Engineer: A lysine on one of the target's helices stands out at this site, offering both a positive charge and a long hydrocarbon stem. The target is the three component ABC system middle component from Enterobacterales, possibly just one domain of it.

Target sequence: MKPIDLIALLHSPLWIASLLESFLSGAQRIKKDGLEFELIFLAIPILLDENALEHLSKGNIKSNMSKLLTNSNLQSSYFKSKWNIEHYKPVTKKAIIILSSLGKLSINSHITLHEPIKSITENDEYKKKHYKAAYNLGAMLAKEDSLDIIIKFGAI

Starting minibinder, 64 residues: MTEEEVQEFDDNMPEVISELVEEISEEEGGMSEEEKAELYSELEENFKKTYPQLKEYFRRRARQ

The two are predicted to dock like this:
Amino acid sequence: MKPIDLIALLHSPLWIASLLESFLSGAQRIKKDGLEFELIFLAIPILLDENALEHLSKGNIKSNMSKLLTNSNLQSSYFKSKWNIEHYKPVTKKAIIILSSLGKLSINSHITLHEPIKSITENDEYKKKHYKAAYNLGAMLAKEDSLDIIIKFGAI
Amino acid sequence: MTEEEVQEFDDNMPEVISELVEEISEEEGGMSEEEKAELYSELEENFKKTYPQLKEYFRRRARQ
Repeated sequence: MKPIDLIALLHSPLWIASLLESFLSGAQRIKKDGLEFELIFLAIPILLDENALEHLSKGNIKSNMSKLLTNSNLQSSYFKSKWNIEHYKPVTKKAIIILSSLGKLSINSHITLHEPIKSITENDEYKKKHYKAAYNLGAMLAKEDSLDIIIKFGAI
Repeated sequence: MTEEEVQEFDDNMPEVISELVEEISEEEGGMSEEEKAELYSELEENFKKTYPQLKEYFRRRARQ
């Protein structure tokens, strides 16, 4: 995938909605109740970090939040600032509208899919990499305490 | 999430659903205006089933 194609995809709420669907599916594999709603806003900033994406896409079952932070740029001053998370909130909100309008979401303190994705059917290698990384990120966050996640990433 | 941020969902919903209708129409090889209007209504109805739960959740949090 070319750099210009990545920029176009990052501005596509449909693409973001697909990533979030994979993310939520991963979380629900681990925790039936899903993630606390506000954690959805971490998904896109993390998945756009090239090193985090690479780490998550490998499907390492022993991977955890400490290893993700060590193998990524997520500890940089730029990411830790609220600006990075705030920058992607608008497109994430649009993706939530899309998933909700398609009848896929249940939202309360937690956010869940009615029918989590069972398999990735995408043929494009760039998109498959992101879907796999999103799924693994969702599963990883579902194993962690929500407060610990918020403290480490500065979300809120 | 503030009350203003929750209101952003209401403000953005019509445009987002309209764009989704157009994307679906293109994938289906084109839809009549009547078919698009019906699809819009279906998508809007689905959103409205979920959105009150979101608004109530964030209103409770804002009061605390």

How do they fit together?

Analyst: Every structure and outcome here is computed, and none is measured. That lysine is target Lys93, paired with binder Glu8. The binder's first helix lays Phe9 and Val16 against the target helix carrying Ile97 and Ile98. Its second helix runs past target Ser101 and Ile107 toward target Phe37 and Glu38.

Engineer: What does mutating the binder with Ile17→Ala + Gln53→His + Tyr57→Trp do?

Analyst: The predicted effect is strongly negative. Ile17 rests on target Ser101 and Tyr57 on target Asn108 and Ser109, while Gln53 only grazes the site. The variant has no reliable placement, so its contacts cannot explain the drop.

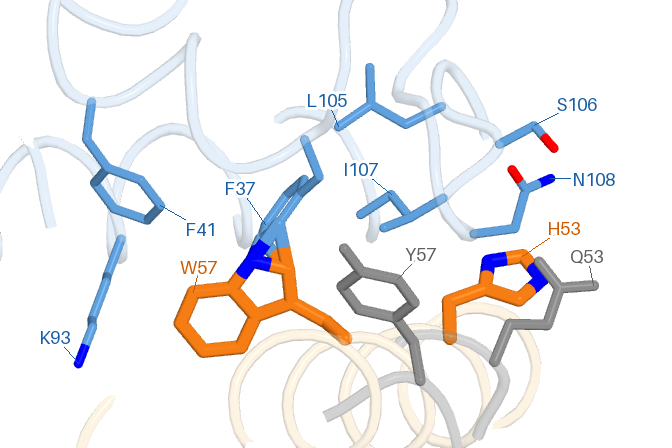
Tyr57→Trp and Gln53→His near target Phe37, Ile107 and Asn108, with old side chains gray, new ones orange and target residues blue. Dashes in these pictures mark polar contacts in a single prediction; the text counts only contacts that most of the models share.

Engineer: And Glu5→Gln + Glu23→Ile + Asn46→Phe?

Analyst: Strongly negative in the prediction, with no trustworthy pose. Glutamine lacks the charge Glu5 offers target Lys89, and phenylalanine cannot make Asn46's hydrogen bond to the target Ser101 backbone. Either might matter, as might replacing Glu23 beside target Leu14.

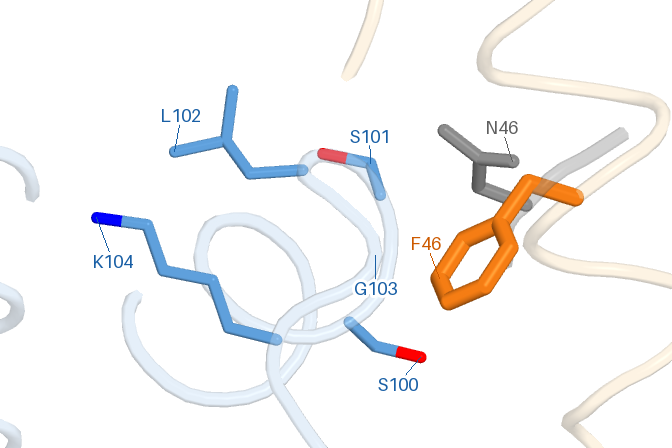
Asn46→Phe, overlaid on the earlier pose, beside target Ser101 and Gly103.

Engineer: What about Glu5→Asp + Asp10→Glu + Asn12→Leu + Lys49→Glu?

Analyst: The predicted effect is positive, making this the best design so far. The shorter Asp5 keeps the salt bridge to target Lys89 and adds one to Lys93. Asn12 only brushes target Ile97, whereas Leu12 lies against target Lys94, whose stem plausibly suits a nonpolar partner. Positions 10 and 49 make no lasting contact. All four mutations carry forward, with credit undivided.

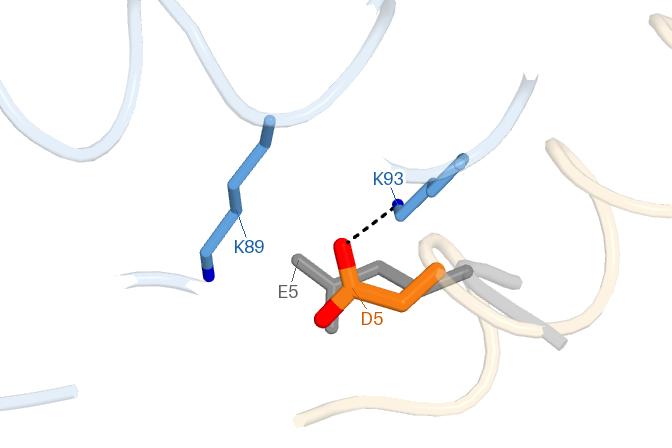
Glu5→Asp with target Lys89 and Lys93.

Engineer: How does Leu43→His + Phe47→Thr + Arg61→Lys compare with that?

Analyst: It has a large negative predicted effect. His43 still touches target Ser101, but Thr47 meets target Ser100 and Ser101 in place of Ile97, probably sacrificing hydrophobic burial. Lys61 pairs with target Glu38 alone, where arginine also reaches Glu36.

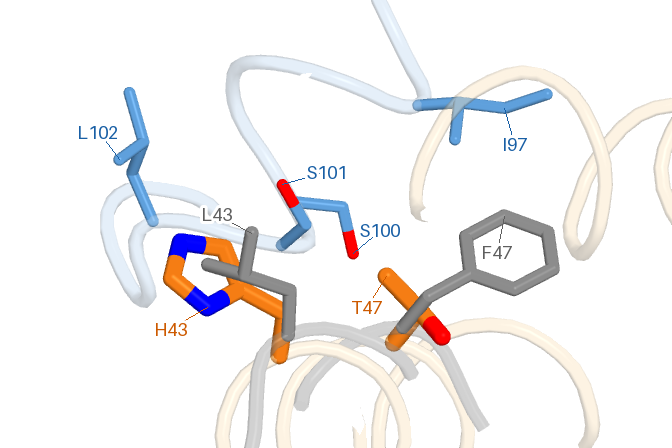
Phe47→Thr and Leu43→His near target Ile97, Ser100 and Ser101.

Engineer: Leu12→Tyr + Glu15→Leu + Tyr57→Leu + Arg61→Met?

Analyst: The predicted effect is about neutral, so nothing is kept. The salt bridges from Glu15 to target Lys94 and from Arg61 to the target glutamates disappear. In exchange, Tyr12 extends onto target Pro90 and Lys93, Leu57 reaches target Ile107 and Ile111, and Met61 lies against target Phe37 and Phe41. Packing may offset the lost charge pairs.

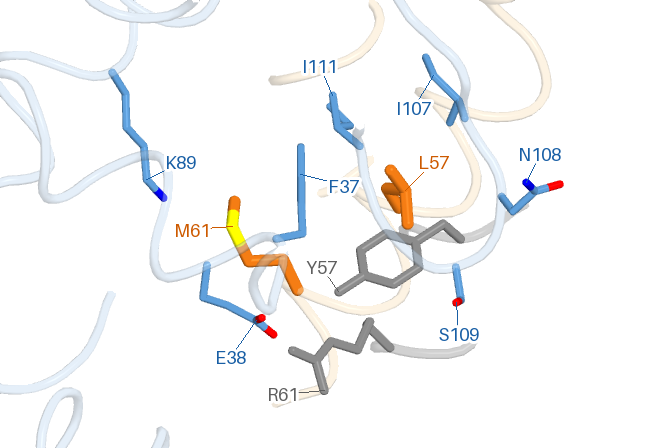
Tyr57→Leu and Arg61→Met near target Phe37, Glu38, Ile107 and Ile111.

Engineer: What happens with Met1→Ala + Glu8→Ile + Val16→Leu + Phe58→Ala?

Analyst: The prediction turns sharply negative, and no dependable pose emerges. The variant removes Glu8's charge beside target Lys93, trims Met1 and Phe58 beside target Phe41 and Phe37, and enlarges Val16 against target Ile97 and Ile98. Their shares cannot be separated.

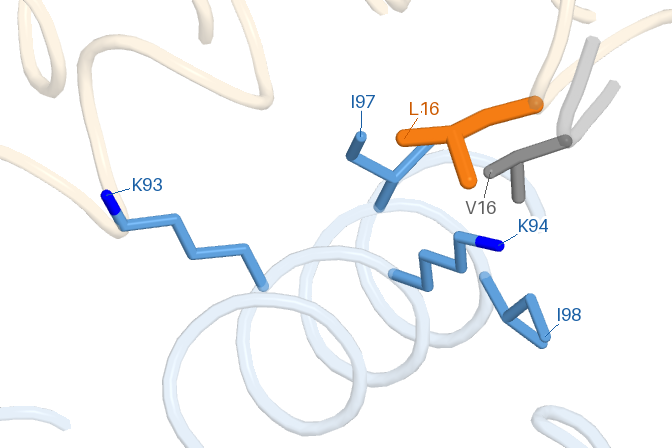
Val16→Leu, overlaid on the earlier pose, near target Lys94, Ile97 and Ile98.

Engineer: And Met1→Asn + Glu23→Asp + Phe47→Val?

Analyst: The predicted effect is negative. Asn1 lets go of target Glu38 and Phe41, while Asp23 stays on target Leu14. Val47 touches target Ser100 and Ser101 but misses Ile97, suggesting that a small hydrophobic side chain cannot stand in for the ring.

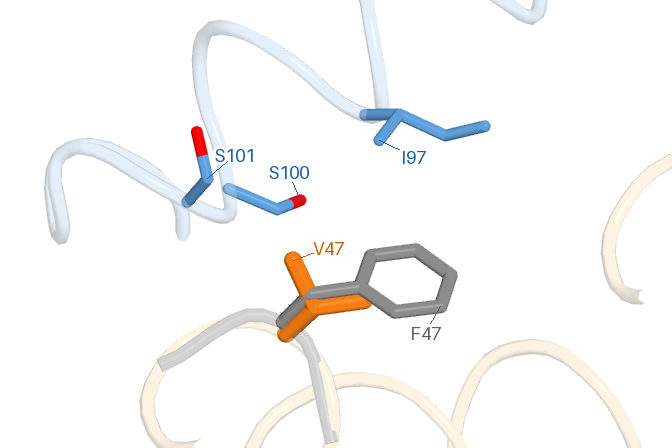
Phe47→Val beside target Ile97, Ser100 and Ser101.

Engineer: How about Asp5→Tyr + Val16→Gly + Phe58→Leu?

Analyst: A large negative effect is predicted. Tyr5 lies against target Phe41 and Lys93 but forfeits the salt bridges. Gly16 has no side chain to cover target Ile97 and Ile98, and glycine also tends to destabilize helices. Leu58 only skims target Phe37.

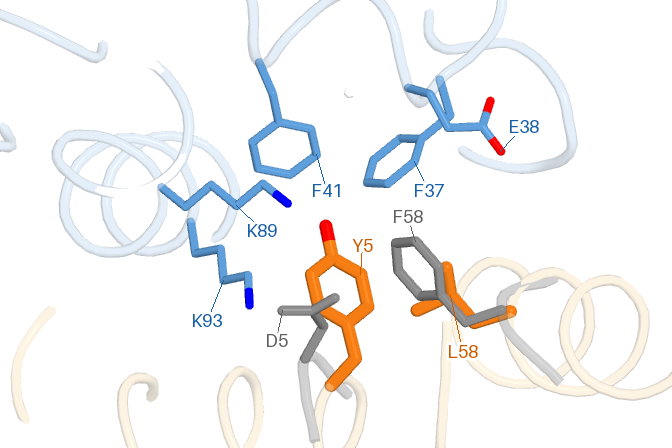
Asp5→Tyr and Phe58→Leu near target Phe37, Phe41, Lys89 and Lys93.

Engineer: What comes of Ser18→Ala + Glu23→His + Gln53→Asn?

Analyst: A positive predicted effect, so all three enter the best design so far. Gln53 merely grazes target Ile107, but the shorter Asn53 hydrogen-bonds to its backbone, a plausible source of the gain. His23 keeps the contact with target Leu14. Position 18 stays off the target, though alanine may steady the helix.

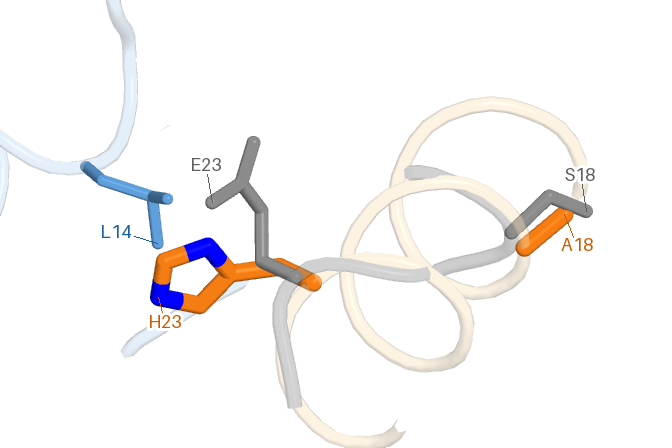
Glu23→His and Ser18→Ala, with target Leu14.

Engineer: From there, Asp5→Glu + Leu12→Asp + Ile17→Val + Leu43→Ala?

Analyst: This comes out negative in the prediction. Glu5 pairs with target Lys89 but no longer Lys93. Asp12 takes up that lysine, giving up leucine's packing on target Lys94. Val17 loosens from target Ser101, Ala43 still touches it, and Asn53 loses its hydrogen bond. The new charge pair apparently cannot compensate.

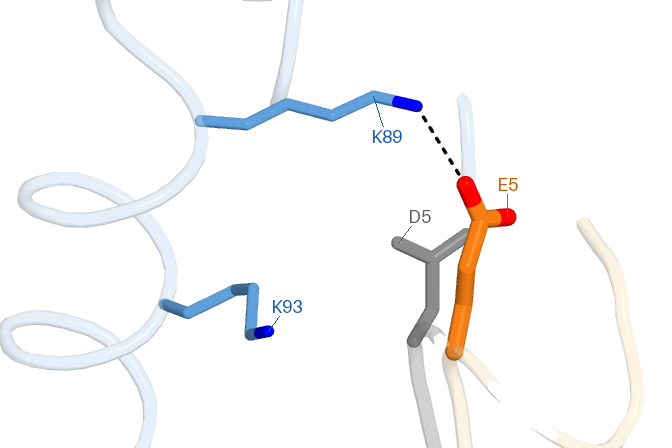
Asp5→Glu with target Lys89 and Lys93.

Engineer: Glu8→Tyr + Phe9→His + His23→Asn + Phe47→Tyr?

Analyst: Its predicted effect is heavily negative, and the pose is too uncertain to read. Both phenylalanines normally cover target Ile97, so more polar rings may suit them poorly. But the variant also removes Glu8's charge beside target Lys93 and alters the contact partner of target Leu14.

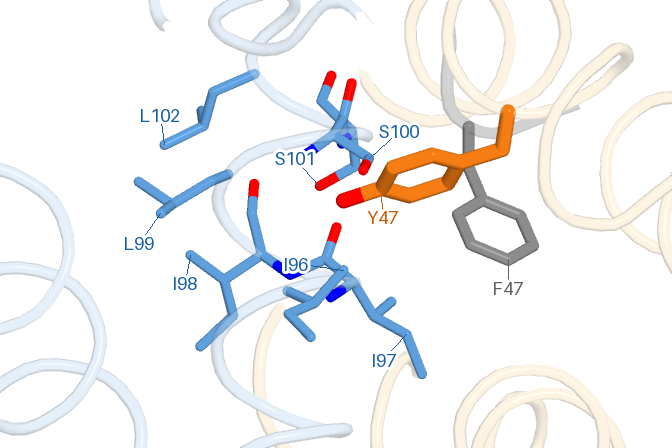
Phe47→Tyr, overlaid on the earlier pose, near target Ile97, Ser100 and Ser101.

Engineer: What does Phe9→Pro + Phe47→Ser + Tyr57→Arg give?

Analyst: A strongly negative predicted effect. Pro9 loses target Lys93 and Ile96, hardly reaches Ile97, and may distort its own helix. Ser47 retains only target Ser101. Arg57 gains a salt bridge to target Glu38, which seems little recompense for stripping both rings from the hydrophobic center.

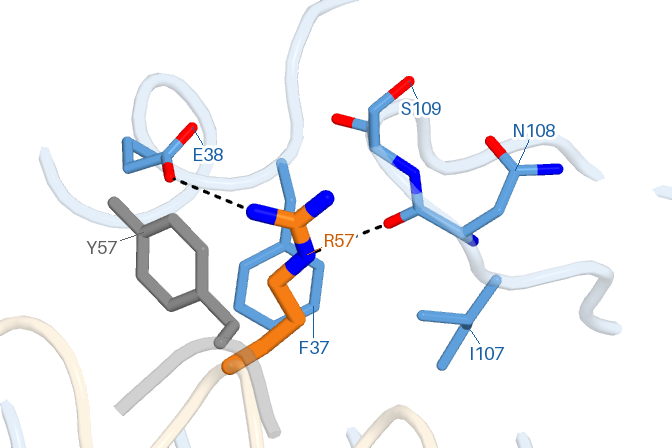
Tyr57→Arg, with the old binder overlaid on the new pose, near target Phe37, Glu38 and Ser109.

Engineer: And Met1→Lys + Phe9→His + Leu12→Phe + Val16→Asp?

Analyst: The effect is predicted to be very negative, with no credible placement. Asp16 would put a charge where valine covers target Ile97 and Ile98, and His9 would bring polarity to target Ile96 and Ile97. Those are plausible causes, though Lys1 and Phe12 cannot be cleared.

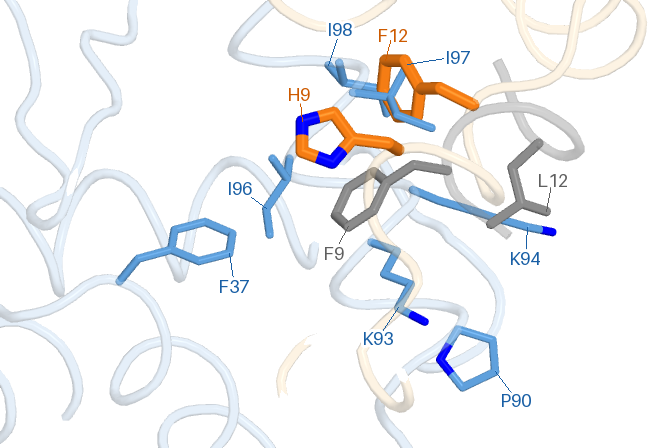
Leu12→Phe and Phe9→His, overlaid on the earlier pose, near target Lys93, Lys94, Ile96 and Ile97.

Engineer: How does His23→Lys + Asn46→Gln + Leu54→Arg fare?

Analyst: The predicted effect is negative. Lys23 still meets target Leu14, but the longer Gln46 loses the hydrogen bond to the target Ser101 backbone. Arg54 bonds to the target Asn108 backbone while leaving Phe37, and Asn53's hydrogen bond goes too. These backbone bonds probably demand precise reach.

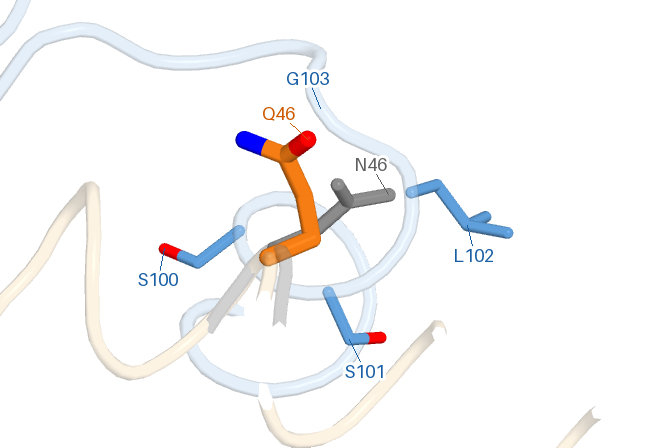
Asn46→Gln beside target Ser101 and Gly103.

Engineer: What about Glu8→Asp + Met13→Tyr + Arg59→Glu?

Analyst: The prediction is essentially unchanged, and the best design so far stays. Asp8 preserves the salt bridge to target Lys93, so either acid seems workable. Tyr13 sits more fully on target Ile97 than methionine does, while binder Leu20 slips off target Ile98. Position 59 remains out of contact.

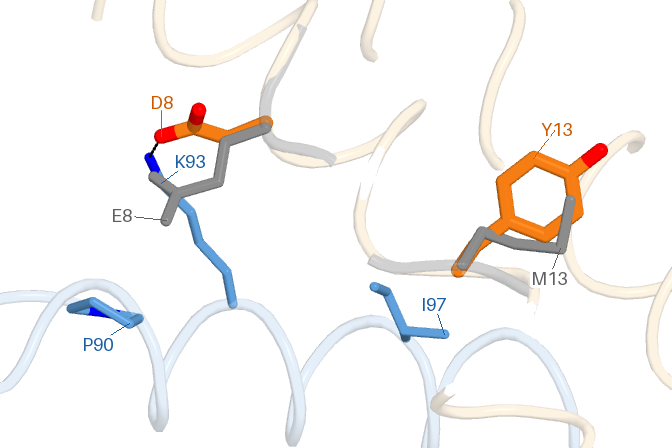
Glu8→Asp and Met13→Tyr near target Pro90, Lys93 and Ile97.

Engineer: Phe9→Gln + Phe47→Met + Phe58→Val?

Analyst: Here the predicted effect is large and negative. Gln9 hydrogen-bonds to the target Lys93 backbone but abandons Ile96 and Ile97. Met47 keeps phenylalanine's partners, and Val58 loses target Phe37. Uncovering the isoleucines is a likely cost, although no mutation is isolated.

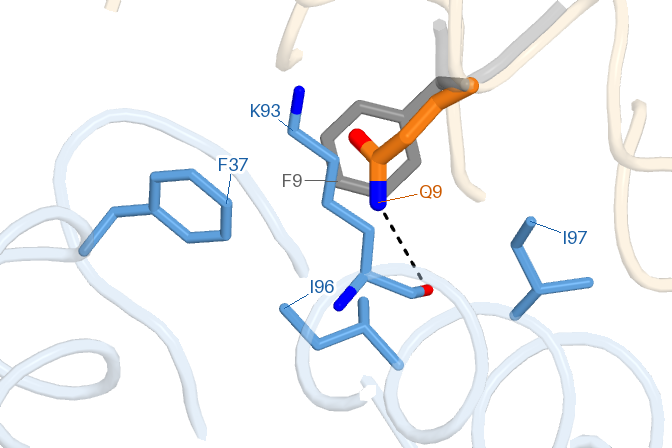
Phe9→Gln near target Lys93, Ile96 and Ile97.

Engineer: And Leu43→Ser + Phe47→Tyr + Asn53→Ala + Tyr57→Phe?

Analyst: That has a negative predicted effect. Ser43 scarcely reaches target Ser101, and Tyr47 leaves it while holding Ile97. Ala53 cannot make the side-chain hydrogen bond to target Ile107, and Phe57 loses target Asn108 and Ser109. The binder's second helix appears to loosen along its length.

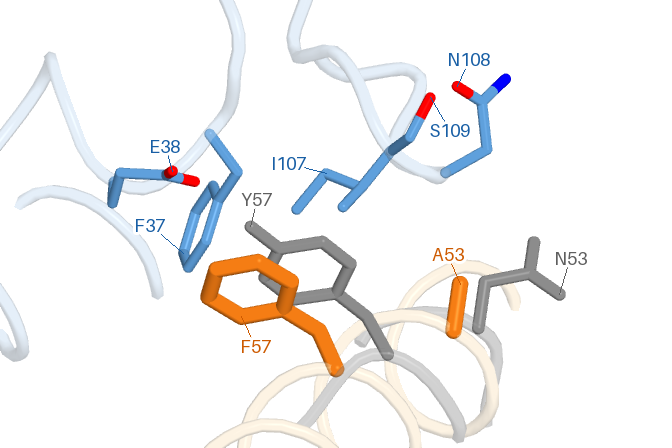
Tyr57→Phe and Asn53→Ala near target Phe37, Ile107, Asn108 and Ser109.

Engineer: What does Glu26→Ala + Thr50→Gln + Pro52→Ala + Phe58→His do?

Analyst: The predicted effect is positive, and all four are kept. Gln50 retains threonine's packing on target Ser100 and Ile107, reaches Ser106, and adds a hydrogen bond to the Ile107 backbone. Neither alanine touches the target, but removing proline may regularize the second helix. His58 gives up target Phe37, which binder Met1 and Phe9 now contact, so Phe58's packing appears dispensable here.

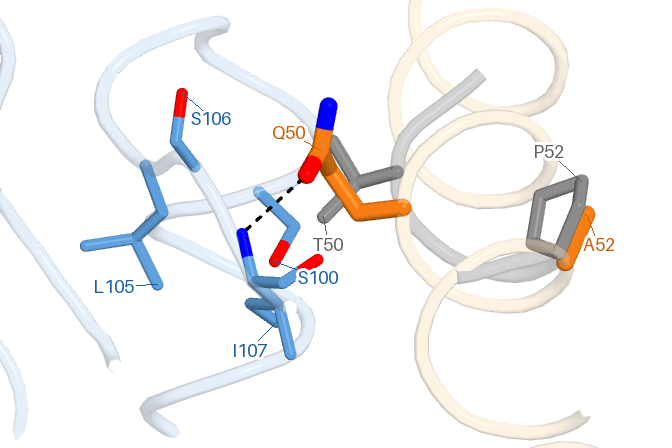
Thr50→Gln and Pro52→Ala near target Ser100, Ser106 and Ile107.

Engineer: Which design is best overall?

Analyst: That one, which combines the three positive variants. It has a confidently modelled interface and is predicted to be far better than the start.

Final sequence: MTEEDVQEFEDLMPEVIAELVEHISAEEGGMSEEEKAELYSELEENFKEQYANLKEYHRRRARQ

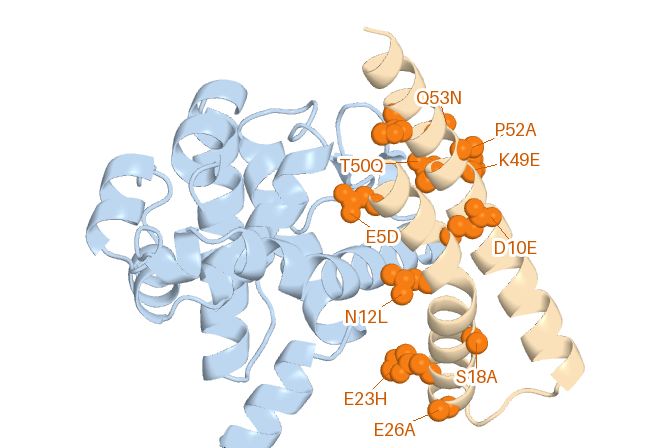
The final complex, with the target pale blue, the binder pale orange and side chains that differ from the start as orange spheres.

Engineer: So what does this target want from a binder?

Analyst: The predictions favor a hydrophobic center over target Ile96, Ile97 and Ile98, supplied by binder Phe9, Val16 and Phe47. Every variant replacing one of these fares worse, though always alongside other mutations. Nearby, they favor keeping Ile17 and Leu43 by target Ser101, and Leu54 on target Phe37 and Ile107.

Around that center, they favor acids at binder positions 5 and 8 facing target Lys89 and Lys93, and leucine at 12 along target Lys94. They also favor amides that reach the target's backbone: Asn46 to Ser101, and Gln50 and Asn53 to Ile107. Binder Tyr57 and Arg61 suit target Glu38, though nonpolar replacements are tolerated in one combination.

Avoid shrinking the central side chains or making them polar, and avoid proline or glycine at those helical positions. In these predictions, a new salt bridge or hydrogen bond does not rescue a variant that uncovers the target's isoleucines.